# Nanobody mutations against chloroplastic Protease Do-like 8

This site on chloroplastic Protease Do-like 8, from flowering plants, mixes exposed nonpolar side chains with glycine-rich stretches of backbone. A binder has to cover the greasy parts while leaving the backbone's polar groups with hydrogen-bond partners.

Target sequence: MSYACQVVRAGLNIEIAPDLIANQLNVRNGALILQVPGNSLAAKAGLLPTTRGFAGNIVLGDIIEAVDGKPVRSKADLYKALDNYNIGDEVRLKIRRGNENMELSIALEEKDS

Starting nanobody (VHH): QVQLQESGGGLVQAGGSLRLTCALSERIPNINEDGWFRQPPGKEREFVASLLWGNGGTHYTDSVKGRFTISRDNAENTLYLQMNSLKTEDTAVYYCAARVYDYGGSNLIKYYWGQGTQVTVSS

Predicted complex (target, then binder):
Amino acid sequence: MSYACQVVRAGLNIEIAPDLIANQLNVRNGALILQVPGNSLAAKAGLLPTTRGFAGNIVLGDIIEAVDGKPVRSKADLYKALDNYNIGDEVRLKIRRGNENMELSIALEEKDS
Amino acid sequence: QVQLQESGGGLVQAGGSLRLTCALSERIPNINEDGWFRQPPGKEREFVASLLWGNGGTHYTDSVKGRFTISRDNAENTLYLQMNSLKTEDTAVYYCAARVYDYGGSNLIKYYWGQGTQVTVSS
């Protein structure tokens, strides 16, 4: 049988800002969400993307700061925190939304392609 | 059906004040931004002011900074625009707007607009 090179990874099905972009937006801690597909479990759980407002200004999306209590300080931390989970596993995200902190539960999806 | 309804417009002399009110017919649980726009006579609708729900941040077009203040009363489900030191060039139909995430669509931003209220500033 073929080996696990076709291993399907669990993920959030969201686009996270590269560290450079996050730094330019003054996000120095956490993983900034850029995009959330409308048909994703992330959207159903209420995660918010980064958008432009009425004035053309950047409106920051949610910033993931922890996964099941494990701190997330960057994009890389987020992906590492999710490495040991399976598709369908539920994780508890600590997020920052504007000046508020909150927690959301979300089931992980197939990360691939 | 969600509706936005402006009130408080009218005729006022230059230097005067008006407070516009925008009532939302029902709560919209995923609003992320409120706004005011205006359409001067013979011109296109233009941005006036906005208020972010998350951090309460505000933005104003340059011509109204220091004179107009946007605010919200969540308990009354109402958006306000306080307009002071009015000028004849502030004459326009004023529209309130709400920007909402639509989770039923593919990353769609849904906009709700009011019907407009006339503000006329005489010299």

Numbering is sequential along each chain, with no antibody scheme, and residues belong to the binder unless marked as the target's. All structures and outcomes here come from prediction, not from measurement.

At the start, Glu33, Phe37, Phe47, Ser50, Ala97, Arg99 and Tyr111 surround target Phe54, while CDR3 extends across target Ala43, Leu48 and Pro49. Each step mutates the reference, meaning the best design so far, and is compared with it.

## Step 1: Glu33 to Ser, Gly105 to Asp, Ser106 to Ile, Asn107 to Lys

These mutations give a large predicted loss. In the reference, Glu33 in CDR1 hydrogen-bonds to the backbone of target Phe54, and Asn107 in CDR3 to that of target Val36. Both bonds may be at risk, but the mutant cannot be placed reliably.

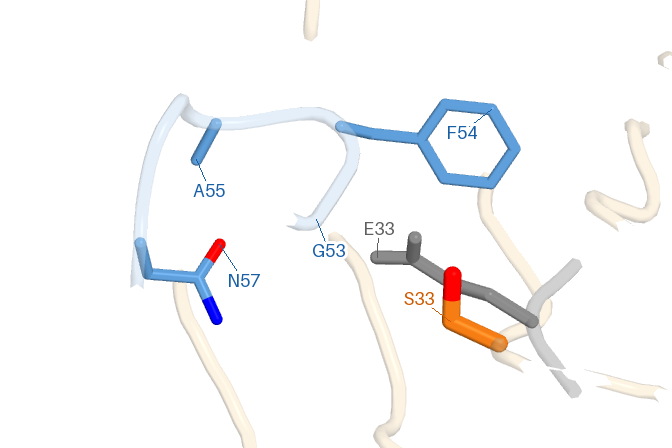
Glu33 to Ser near target Gly53 and Phe54, with the old side chain gray, the new one orange and target residues blue. Dashes in these pictures mark polar contacts in a single prediction; the text counts only contacts that most of the models share.

## Step 2: Ser50 to Ala, Leu52 to His, Tyr101 to Met, Gly105 to Phe

The mutant ranks lower. Tyr101 lies against target Leu48 and hydrogen-bonds to target Pro49 and Thr51, and methionine has neither its ring nor its hydroxyl. Histidine also brings polarity where Leu52 meets target Val59. With the binding geometry uncertain, these remain possible causes only.

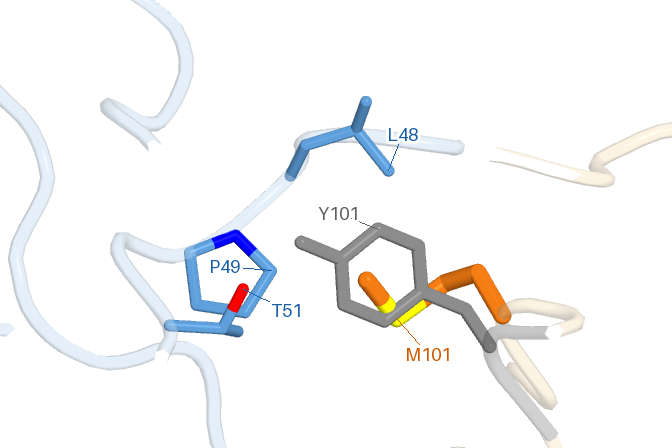
Tyr101 to Met beside target Leu48, Pro49 and Thr51.

## Step 3: Asp34 to Glu, Arg99 to Lys, Tyr101 to Asp, Gly105 to Leu

Predicted affinity falls sharply. No dependable complex emerges, but aspartate would put a charge where the Tyr101 ring covers nonpolar target Leu48 and Pro49, which is plausibly costly.

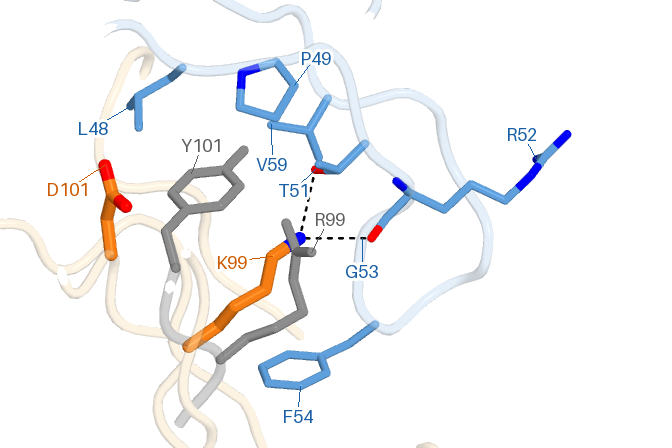
Arg99 to Lys and Tyr101 to Asp near target Leu48, Thr51 and Phe54.

## Step 4: Ser50 to Phe

This single mutation is computed to be unfavorable. Ser50 in CDR2 lines the pocket for target Phe54, and a bulky ring may take space that the target needs. The mutant's placement is too uncertain to confirm this.

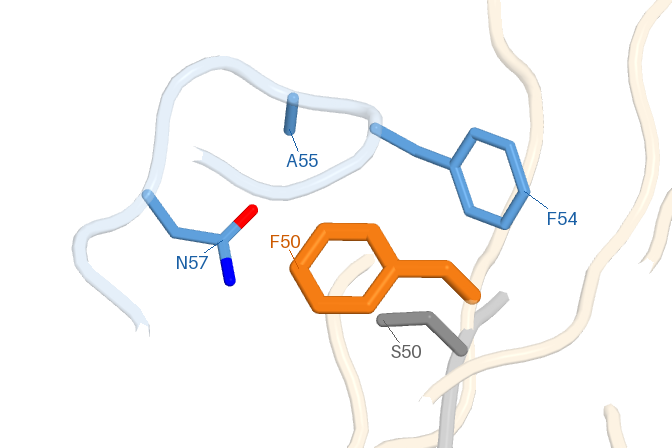
Ser50 to Phe beside target Phe54, Ala55 and Asn57.

## Step 5: Glu33 to Trp

By the model, this mutant is far less likely to bind. Glu33 rests against target Gly53 and Phe54 and bonds to the latter's backbone. A rigid indole probably cannot reproduce that fit, though no trustworthy structure is available to check.

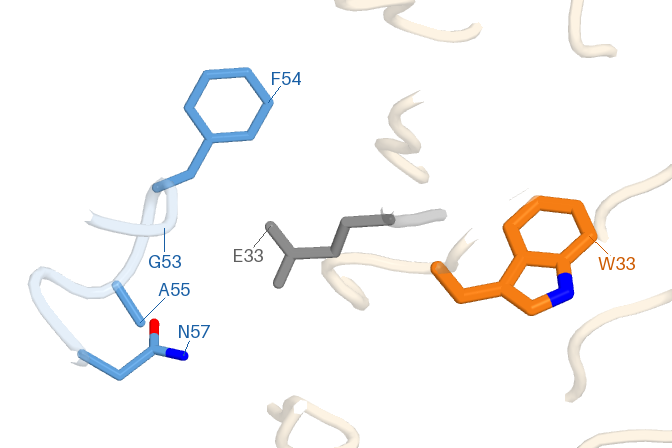
Glu33 to Trp beside target Gly53 and Phe54.

## Step 6: Arg99 to Lys, Tyr103 to Pro, Gly104 to Arg, Leu108 to Val

This CDR3 set brings a predicted gain and becomes the reference. Lys99 keeps arginine's hydrogen bonds to target Thr51 and the target Arg52 backbone. Pro103 gives up tyrosine's contacts with target Gly46 and Leu48 but forms a backbone-to-backbone bond with target Asn39, which Arg104 only brushes.

Val108 reaches target Val36 and Pro49, where leucine had no lasting contact, and Tyr101 gains a bond to the target Ala43 backbone. The loop seems to seat better, though no single mutation can be credited.

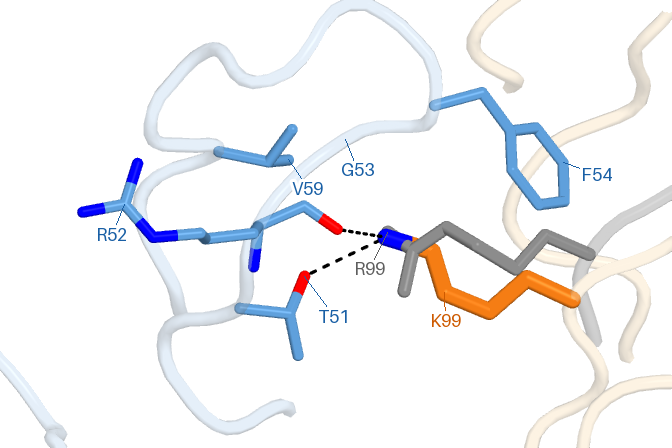
Arg99 to Lys beside target Thr51, Arg52 and Phe54.

## Step 7: Asp34 to Gly, Ser50 to Pro, Tyr101 to Phe, Ile109 to Asn

The combination ranks far lower. Asparagine would make the Ile109 contact with target Pro49 and Thr51 more polar, and proline may distort the strand beside target Phe54. Phenylalanine drops the Tyr101 hydroxyl. The model settles on no arrangement, and these effects cannot be separated.

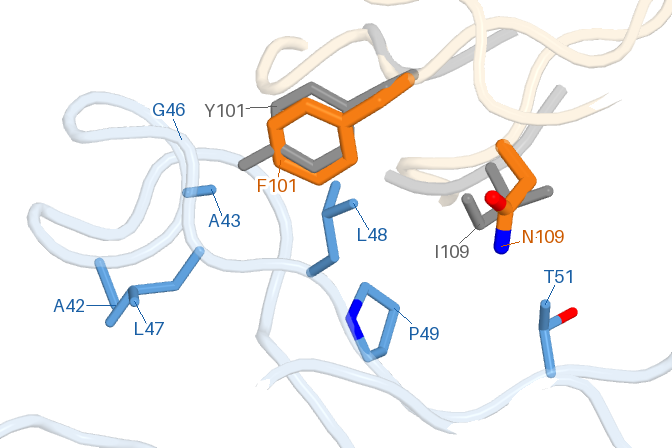
Tyr101 to Phe and Ile109 to Asn near target Ala43, Leu48, Pro49 and Thr51.

## Step 8: Ala98 to Lys

Predicted affinity rises, and Lys98 is carried forward. This CDR3 position only grazes target Phe54 before and after, so the contacts do not explain the gain.

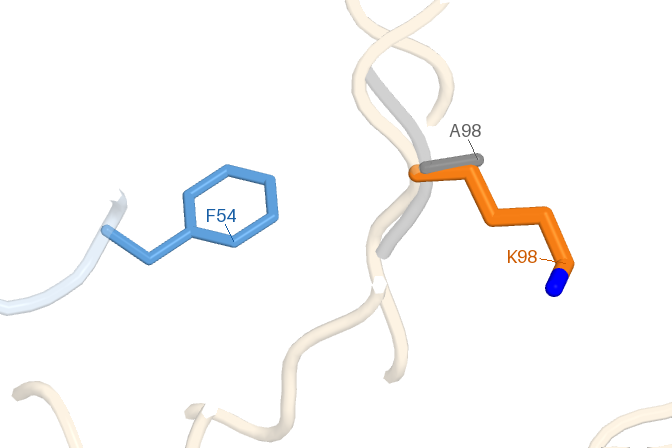
Ala98 to Lys near target Phe54.

## Step 9: Glu33 to Ser, Ser50 to Ile, Tyr101 to Leu, Pro103 to Ile

The result is a large predicted loss. Positions 33 and 50 flank target Phe54, while Tyr101 and Pro103 hold the target stretch from Asn39 to Pro49. Both halves of the interface may suffer at once, and the mutant has no well-defined docking.

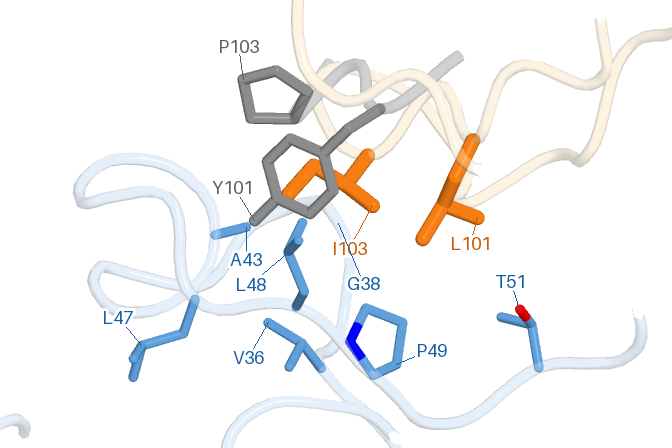
Tyr101 to Leu and Pro103 to Ile near target Ala43, Leu48 and Pro49.

## Step 10: Lys99 to Arg, Pro103 to Leu, Ser106 to Gly, Val108 to Thr

Together these are computed to be unfavorable. Arg99 keeps lysine's hydrogen bonds, but the binder shifts. Leu103 meets target Leu48 instead of bonding to target Asn39, Thr108 loses valine's contacts, and Tyr101 loses its bonds to the target backbone. This suggests that Pro103 and Val108 help position the loop.

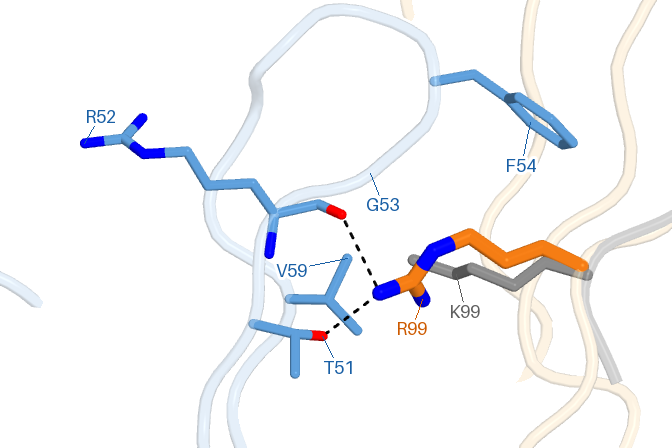
Lys99 to Arg near target Thr51, Arg52 and Phe54, with the old binder laid onto the new pose.

## Step 11: Asn32 to Leu, Leu52 to Asn, Trp53 to Ala, Tyr101 to Phe

This design ranks higher and takes over as the reference. Phe101 covers target Ala43, Gly46 and Leu48 without tyrosine's hydrogen bonds, so the ring appears sufficient and is unlikely to explain step 7 alone. Asn52 loosens the contact with target Val59, position 32 still skims target Leu48, and position 53 stays out of steady contact. The source of the gain is unclear.

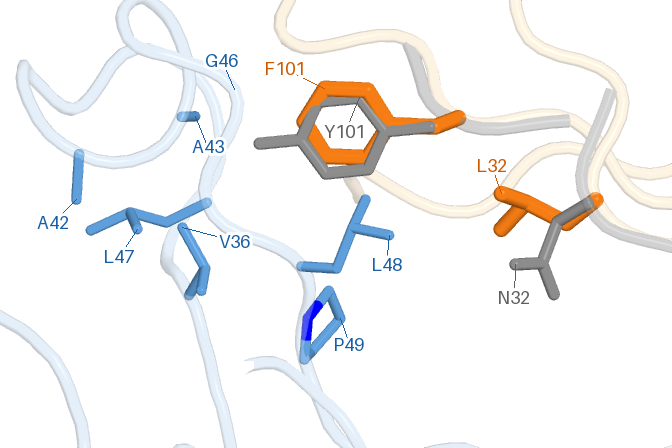
Tyr101 to Phe and Asn32 to Leu near target Ala43, Gly46 and Leu48.

## Step 12: Asp34 to Ala, Gly35 to Tyr, Ser50 to Asp, Tyr111 to His

Binding becomes far less likely, by the model. All four positions border target Phe54. A charge at 50, bulk at 35 and a smaller, polar ring at 111 could each spoil its pocket, although no credible complex shows how.

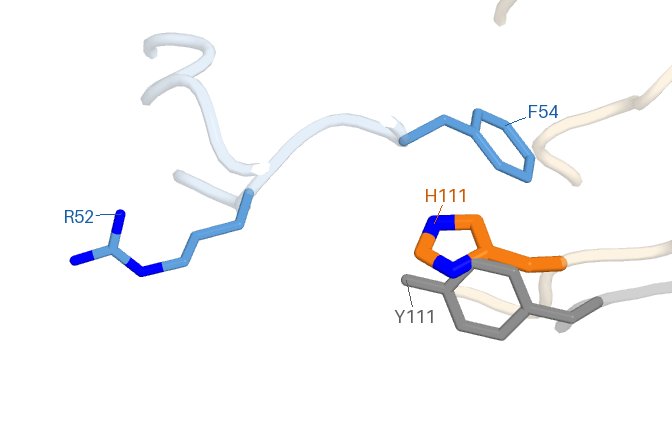
Tyr111 to His beside target Arg52 and Phe54.

## Step 13: Asp34 to Glu, Ser50 to Leu, Gly105 to Thr, Tyr111 to Arg

Predicted affinity falls steeply. Leu50 and Arg111 still touch target Phe54, but framework Phe47 no longer does, suggesting a distorted pocket. The hydrogen bonds from Lys99 to target Thr51 and from position 105 to target Asn39 also disappear. New contacts by Asn30 and Glu33 apparently do not compensate.

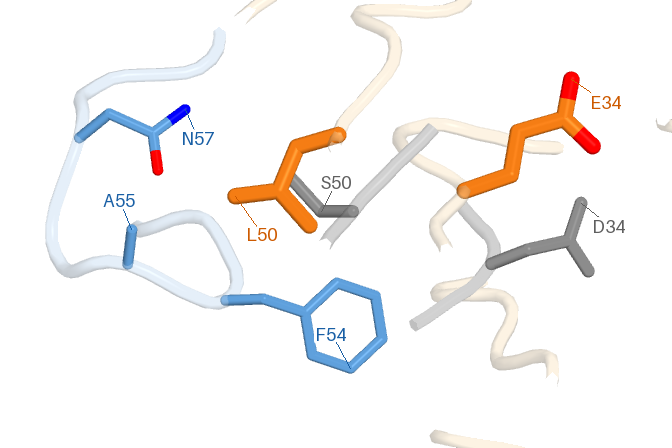
Ser50 to Leu and Asp34 to Glu near target Phe54 and Ala55.

## Step 14: Gly54 to Phe, Lys99 to Arg, Phe101 to Trp, Tyr111 to Ala

A predicted loss follows. The binder's new Phe54 reaches target Leu48 and Arg97, and Trp101 extends onto target Pro49. However, Ala111 loses tyrosine's contact with target Phe54, and position 99 loses its bond to target Arg52. Opening the pocket may outweigh the added surface.

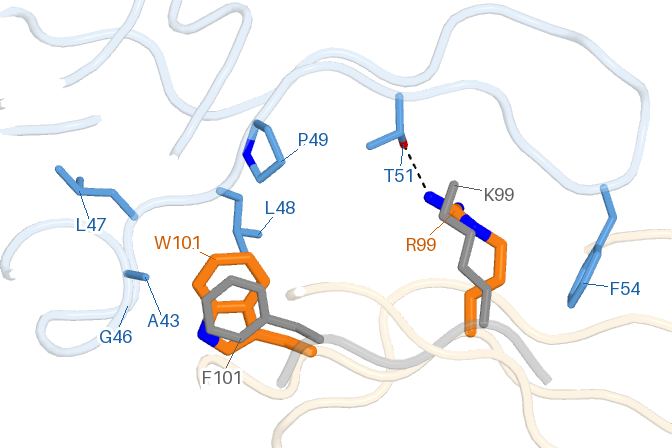
Phe101 to Trp and Lys99 to Arg near target Leu48, Thr51 and Phe54.

## Step 15: Phe101 to Val, Gly105 to Lys, Ser106 to Tyr, Ile109 to Leu

The set is computed to be strongly unfavorable. Val101 retains only a glancing contact with target Leu48, and Leu109 lets go of target Pro49. Tyr106 finds target Ala43 and Lys44, but the binder moves and its backbone bonds to target Asn39 are lost, suggesting that CDR3 is unseated.

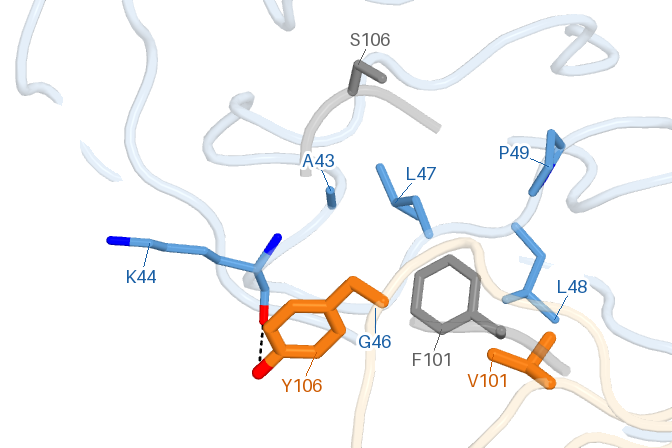
Phe101 to Val and Ser106 to Tyr near target Ala43, Lys44 and Leu48.

## Step 16: Glu33 to Asp, Phe101 to Ile, Pro103 to Glu, Arg104 to Thr

This variant ranks much lower. Asp33 preserves glutamate's contacts, so CDR3 is the likelier cause. Ile101 touches target Pro49 instead of the patch the ring covered, and the loop's hydrogen bonds to target Asn39 and Thr51 vanish.

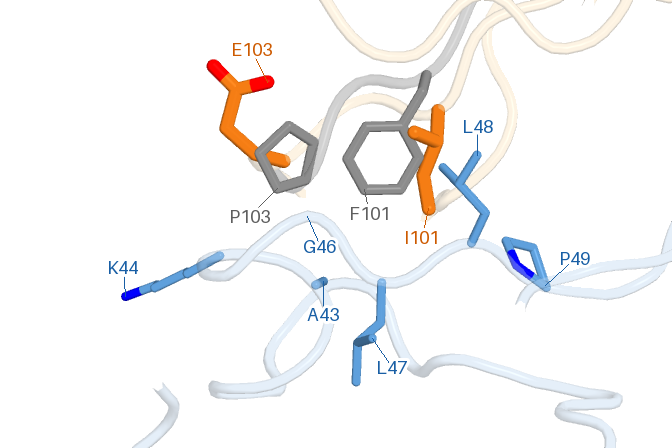
Phe101 to Ile and Pro103 to Glu near target Ala43, Leu48 and Pro49.

## Step 17: Leu32 to Phe

On its own, this CDR1 mutation causes a large predicted loss. Phenylalanine sits against target Leu48, which leucine hardly reaches. That added contact does not explain the outcome, but it shows that touching more need not help.

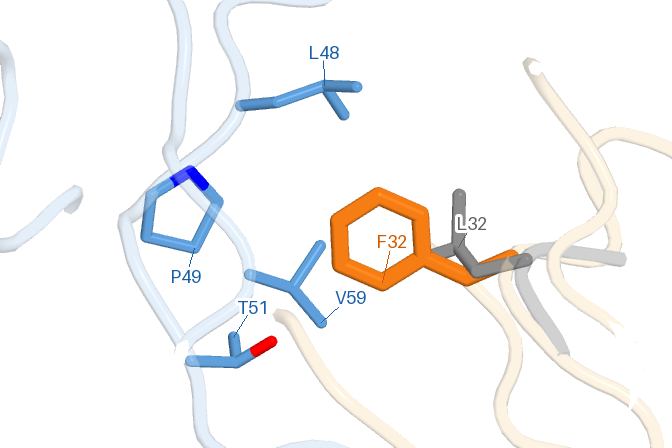
Leu32 to Phe near target Leu48, Pro49 and Thr51.

## Step 18: Leu32 to Asn, Ser50 to Ala, Gly105 to Arg, Val108 to Trp

The model finds this mutant much less likely to bind. Trp108 adds a hydrogen bond to the target Val36 backbone, but Arg105 loses the bond to target Asn39, Phe101 slides off target Ala43 and Gly46, and Ala50 scarcely meets target Phe54. The bulkier side chains may push CDR3 out of register.

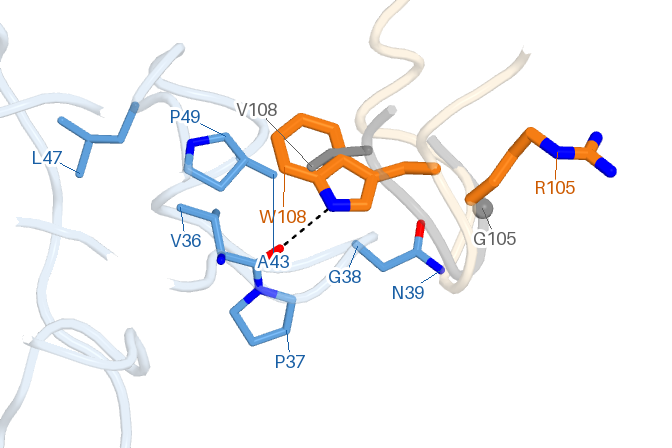
Val108 to Trp and Gly105 to Arg near target Val36, Asn39 and Pro49.

## The final design

The best design combines the mutations of steps 6, 8 and 11. It ranks far higher than the start, and its interface is predicted with confidence.

Final sequence: QVQLQESGGGLVQAGGSLRLTCALSERIPNILEDGWFRQPPGKEREFVASLNAGNGGTHYTDSVKGRFTISRDNAENTLYLQMNSLKTEDTAVYYCAKKVFDPRGSNVIKYYWGQGTQVTVSS

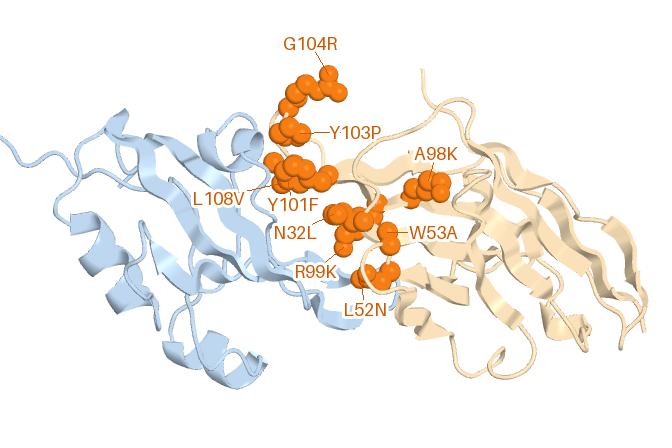
The final complex, with the target pale blue, the binder pale orange and side chains that differ from the start as orange spheres.

## What this target wants from a binder

The predictions favor a fitted pocket around target Phe54, with aromatic walls from Phe37, Phe47 and Tyr111 and small residues at Ser50 and Ala97. At its rim, Glu33 bonds to the target backbone, and Lys99 to target Thr51 and Arg52.

They also favor an aromatic ring at 101 over target Ala43, Gly46 and Leu48, with no need for a hydroxyl. Pro103 and Gly105 present their backbone to target Asn39, while the branched, nonpolar Val108 and Ile109 cover target Pro49. Lys98 is favorable for reasons the contacts do not reveal.

The clearest things to avoid are phenylalanine at 32 or 50 and tryptophan at 33, each computed to be unfavorable alone. Nonaromatic residues at 101 and replacements of Gly105 or Tyr111 appear only in lower-ranking designs, although always alongside other mutations.